The target is an anti-sigma factor antagonist from Streptosporangiales, possibly a single domain of the protein, with this sequence: MNGVHLSGVLPGRTAGAGQAEEDNMTVTPSAPPSDRIVVKLSGGLDSAAAPALREQLIDVLHRGTGVLVLDLSRVLSCDTAGLAVLIGTQRRARLLGTTISLLAPSPVVAKVLRSTGLDRSFSFCAA

The binder is a nanobody of 113 residues, which begins as: DVQLVESGGGLVQPGGSLRLSCAASESFISGNHMAWYRQGPGEQRELVAVIFDNGATLYADSVKGRFTISRDNAKNMVYLLMSNLRPEDTAVYYCNRVDDEPWGQGTQVTVSS

The site is mostly helical. The target's T80, L83, A84, I87, T116 and L118 offer a largely nonpolar surface, beside a positively charged patch of R54, R91 and R92. At the start, the nanobody's CDR3 loop faces the arginines, while CDR1, CDR2 and the framework residue L47 meet the nonpolar surface. Residues are numbered sequentially along each chain, without an antibody numbering scheme.

All structures and binding effects here are computed, and experiments might show something different. Each mutant is made from, and compared with, the best design so far, called the working design.

## Mutant 1: position 98

According to the structural model, V to I at position 98 decreases binding to the target. This CDR3 residue rests against the target's A84 and I87, with a backbone hydrogen bond to R91. Isoleucine keeps the same partners, so the contacts do not explain the loss, though its extra carbon may crowd a snug site. The working design is unchanged.

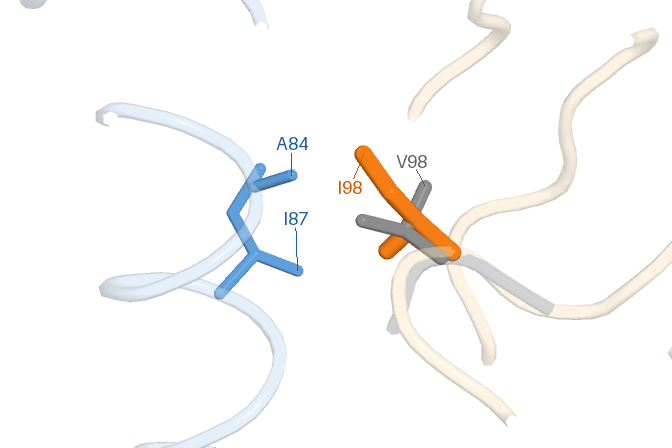
V to I at position 98 near A84 and I87, with the old side chain in gray, the new one in orange and target residues in blue. These views use one predicted model apiece and draw its polar contacts as dashes; the text counts only contacts that most of the models share.

## Mutant 2: positions 98 and 99

If the binder takes on V to L at position 98 and D to G at position 99, its engagement with the target will likely be severely impaired. The model cannot place this mutant reliably, so its contacts are unknown. Glycine removes the carboxylate that forms salt bridges with the target's R54 and R92 and may loosen the loop, while leucine changes the shape presented to A84 and I87. Either could be responsible, and neither is kept.

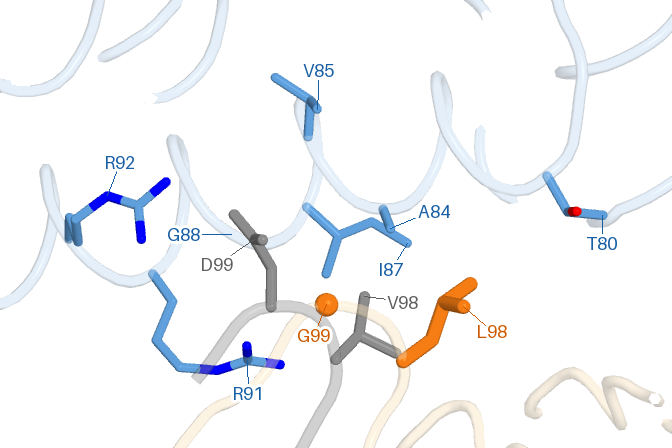
V to L at position 98 and D to G at position 99, with target residues including A84, I87, R91 and R92.

## Mutant 3: position 56

The model says that A to V at position 56 strengthens the interface with the target. Alanine in this CDR2 position only grazes the target's T116, and valine extends that light contact to S115. The larger side chain plausibly covers a little more surface at the rim of the site. V56 enters the working design.

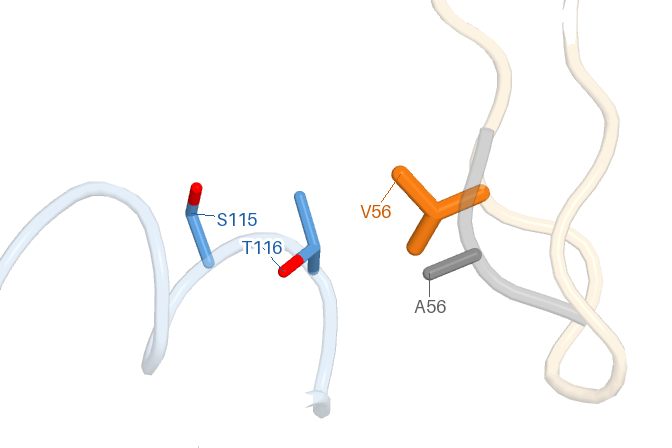
A to V at position 56, beside the target's S115 and T116.

## Mutant 4: position 58

I read L to M at position 58 as a predicted gain for binding. Leucine in this CDR2 position lies against the target's T80 and T116, whereas methionine keeps T80 and exchanges T116 for L83. Its longer, unbranched chain may reach the hydrophobic leucine more easily. M58 is carried forward with V56.

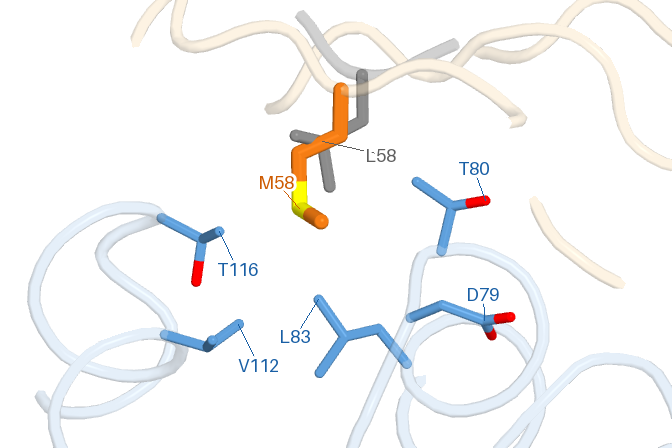
L to M at position 58, among target residues including T80, L83 and T116.

## Mutant 5: position 100

In the structural model, D to E at position 100 leaves binding essentially unaffected. Both CDR3 side chains touch the target's R91, and in this comparison only glutamate forms a salt bridge with it. Since aspartate makes that bridge in other modelled structures, the longer acid probably offers little that is new. D100 stays.

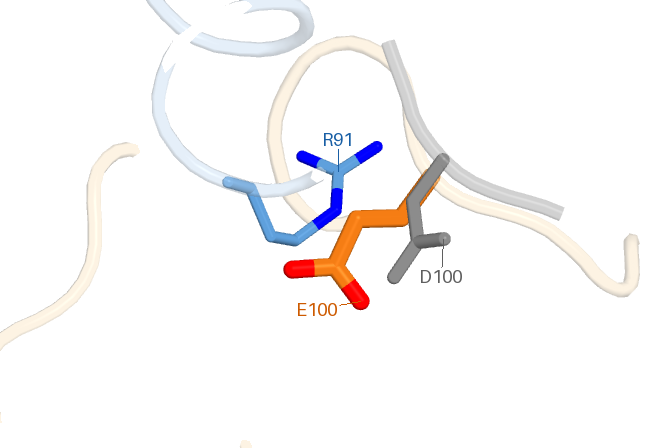
D to E at position 100, next to the target's R91.

## Mutant 6: positions 33 and 56

With H to M at position 33 and V to A at position 56, engagement with the target will likely be greatly impaired. In CDR1, methionine meets the target's I87 and L118 just as histidine does. Alanine only brushes S115 and T116, against which valine now sits firmly. Undoing the earlier gain at position 56 probably contributes, but the cost of replacing histidine cannot be separated out. Both mutations are dropped.

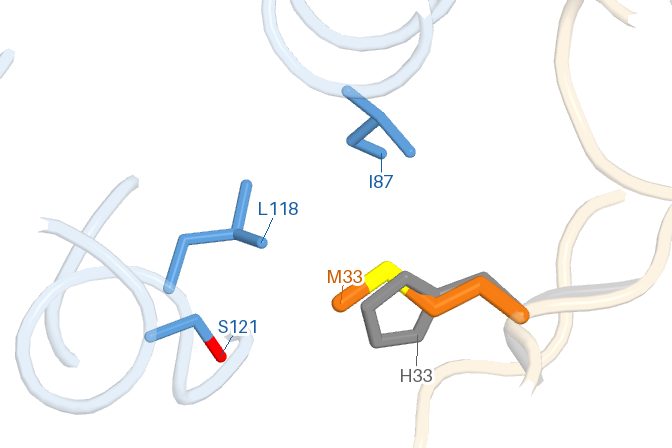
H to M at position 33, with the target's I87, L118 and S121.

## Mutant 7: position 98

The model says that V to I at position 98, now alongside V56 and M58, weakens the interface. Contacts with the target's A84, I87 and R91 again persist and give no explanation. The same result in a second background suggests a local preference for the smaller side chain, and V98 remains.

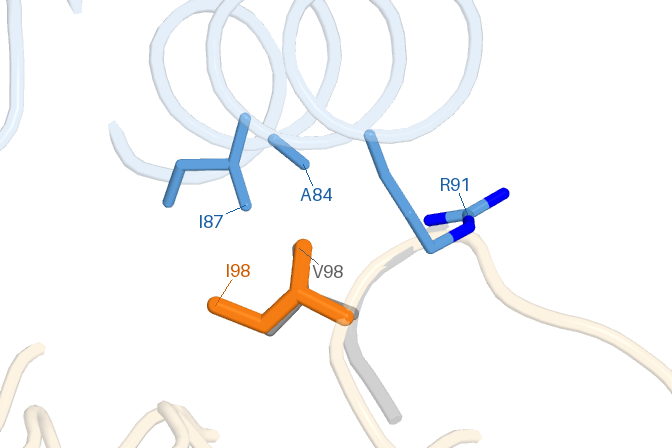
V to I at position 98, facing the target's A84, I87 and R91.

## Mutant 8: positions 52 and 53

Together, F to L at position 52 and D to T at position 53 amount to a predicted gain for binding. Phenylalanine touches the target's T116 and L118, leucine only L118, and neither residue at position 53 makes a lasting contact. Elsewhere, the binder's L47 reaches A81, V50 meets T80 and Y59 gains a backbone hydrogen bond to T80, while H33 loses L118. CDR2 may be settling closer to the helix bearing T80, although neither mutation can be credited alone. Both join the working design.

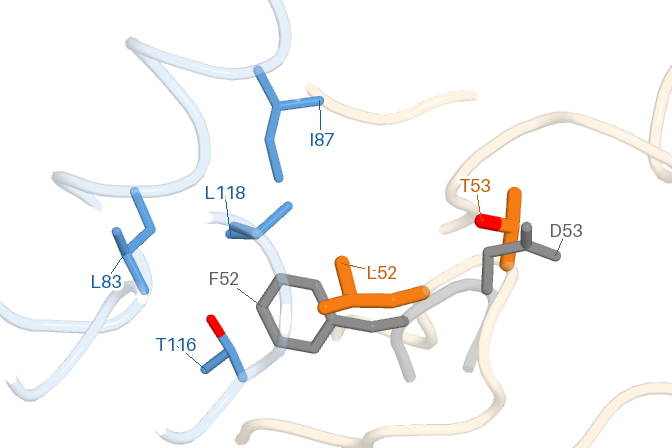
F to L at position 52 and D to T at position 53, with the target's L83, I87, T116 and L118.

## Mutant 9: position 99

According to the model, D to N at position 99 leaves binding about where it was. Hydrogen bonds replace the salt bridges to the target's R54 and R92, and the backbone bond to R91 is lost. Asparagine also touches A84, and the binder's E101 comes against R54. A similarly shaped polar group thus seems able to stand in for the charge. The working design keeps D99.

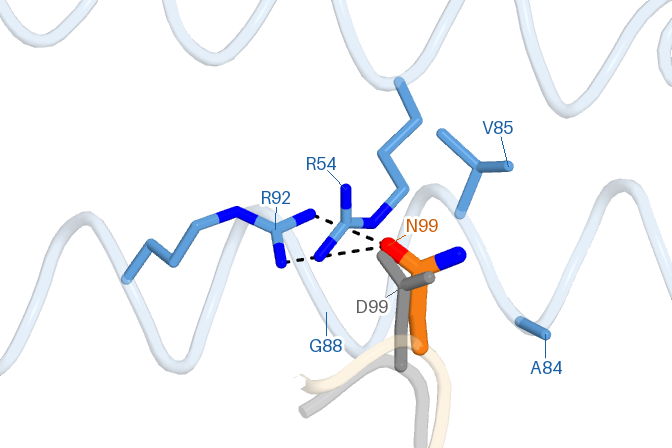
D to N at position 99, among the target's R54, A84, G88 and R92.

## Mutant 10: position 100

If the binder takes on D to R at position 100, its engagement will likely be impaired. Arginine still touches the target's R91, but the salt bridge is gone. Repulsion is a reasonable inference, especially as the binder's R97 already lies near R91. The mutation is set aside.

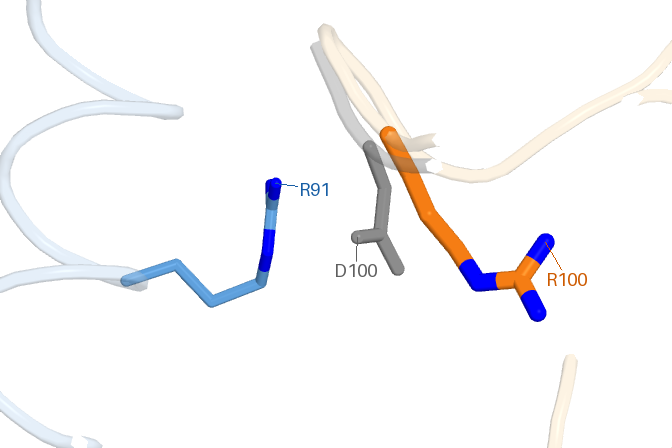
D to R at position 100, beside the target's R91.

## Mutant 11: positions 50 and 100

The model says that V to E at position 50 with D to I at position 100 greatly weakens the interface. No dependable bound structure emerges. Glutamate puts a charge where valine in CDR2 meets the target's T80, which could be costly to bury, and isoleucine cannot form a salt bridge with R91. Their separate effects are unknown, and neither is retained.

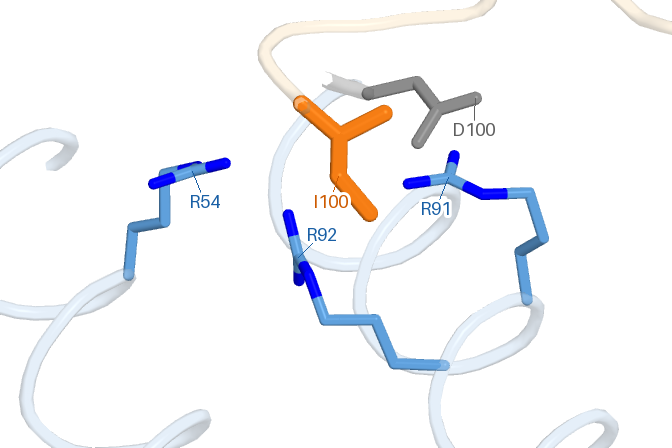
D to I at position 100, laid onto the working design's pose near the target's R54, R91 and R92.

## Mutant 12: position 98

As I read the prediction, V to T at position 98 makes little difference to binding. Threonine preserves the contacts with the target's A84 and I87 and the backbone bond to R91. It is close to valine in shape, so, taken with the isoleucine results, size appears to matter more here than strict hydrophobicity. V98 stays.

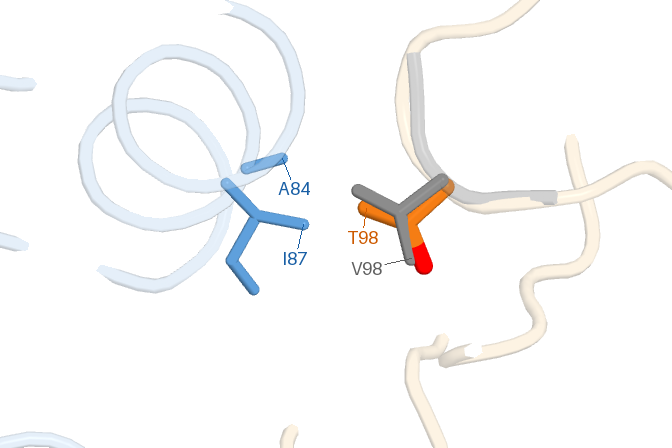
V to T at position 98, against the target's A84 and I87.

## Mutant 13: positions 52 and 99

According to the structural model, L to V at position 52 with D to S at position 99 sharply decreases binding. Valine loses the target's L118, which the binder's H33 picks up, and only skims T116. Serine hydrogen-bonds to the backbone of A84 but gives up the links to R54, R91 and R92. Both side chains may be too short for their usual partners, though the loss cannot be assigned to either. The working design is unchanged.

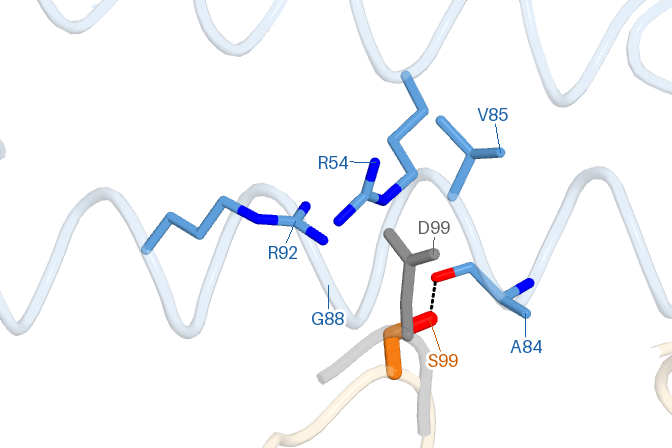
D to S at position 99, with the target's R54, A84, G88 and R92.

## Mutant 14: position 100

With D to S at position 100, engagement with the target will likely be preserved. Serine loses the salt bridge and keeps only faint contact with the target's R91. The bridge therefore seems dispensable, which suggests that the penalty for arginine comes from its positive charge or bulk. D100 is kept.

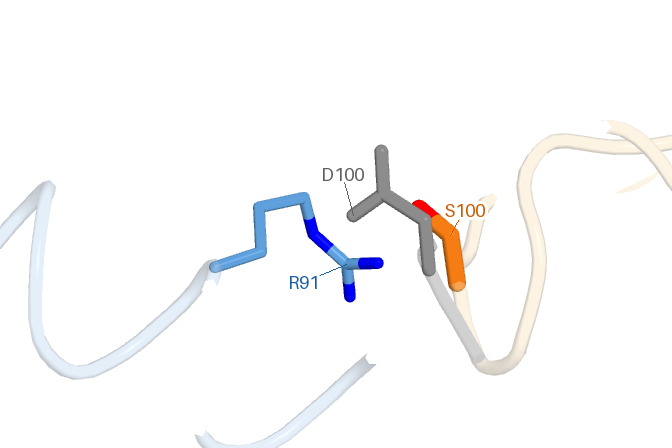
D to S at position 100, near the target's R91.

## Mutant 15: position 52

The model says that L to M at position 52 substantially weakens the interface. Methionine keeps the target's L118 and adds I87, so the contacts do not account for the loss. Bulk alone is an unlikely cause, since earlier working designs accommodate phenylalanine, but a flexible chain may hold this surface less well. L52 remains.

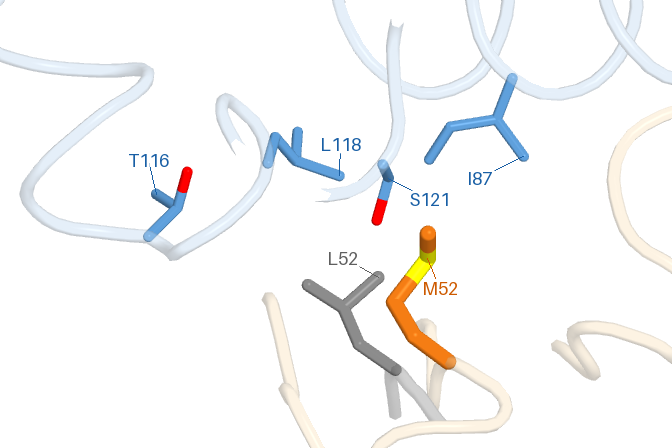
L to M at position 52, among the target's I87, T116, L118 and S121.

## Mutant 16: position 29

I take I to V at position 29 to be neutral for predicted binding. Neither side chain at this CDR1 position makes sustained contact with the target, so removing a carbon presumably changes little at the interface. I29 stays.

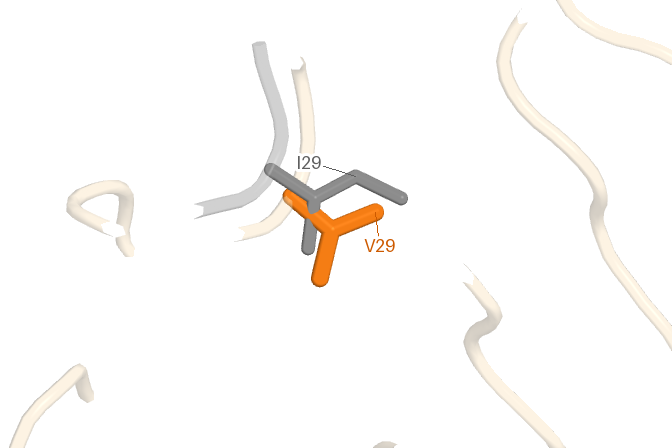
I to V at position 29, with no target residue close enough to be drawn.

## The resulting design

The best design overall is mutant 8, with this sequence: DVQLVESGGGLVQPGGSLRLSCAASESFISGNHMAWYRQGPGEQRELVAVILTNGVTMYADSVKGRFTISRDNAKNMVYLLMSNLRPEDTAVYYCNRVDDEPWGQGTQVTVSS

It differs from the start by L52, T53, V56 and M58, all in CDR2. Its predicted binding is far better, and its interface is modelled with confidence.

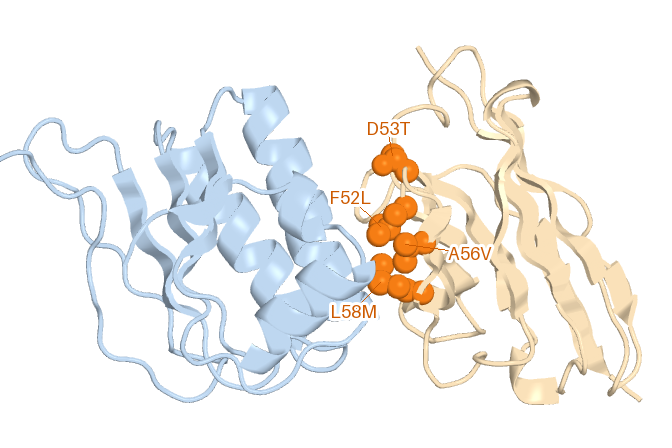
The final complex, with the target in pale blue, the binder in pale orange and the side chains that differ from the start as orange spheres.

On the nonpolar surface, the predictions favor well-fitted hydrophobic side chains: methionine at binder position 58 against the target's T80 and L83, valine at 56 against T116, and leucine at 52, introduced together with T53, against L118. The binder's L47, V50 and Y59 support these around T80, while H33 covers I87 and N54 hydrogen-bonds to the backbone of T116.

In CDR3, they favor a small branched residue, valine or threonine, at position 98 over the target's A84 and I87. Position 99 suits aspartate or asparagine, which can bond to R54 and R92. Position 100 is more permissive, accepting either acid or serine beside R91.

The predictions disfavor methionine at 52, isoleucine at 98 and arginine at 100. Methionine at 33, glutamate at 50, valine at 52, leucine at 98, glycine or serine at 99 and isoleucine at 100 also warrant caution, although each appears only in an unfavorable pair of mutations.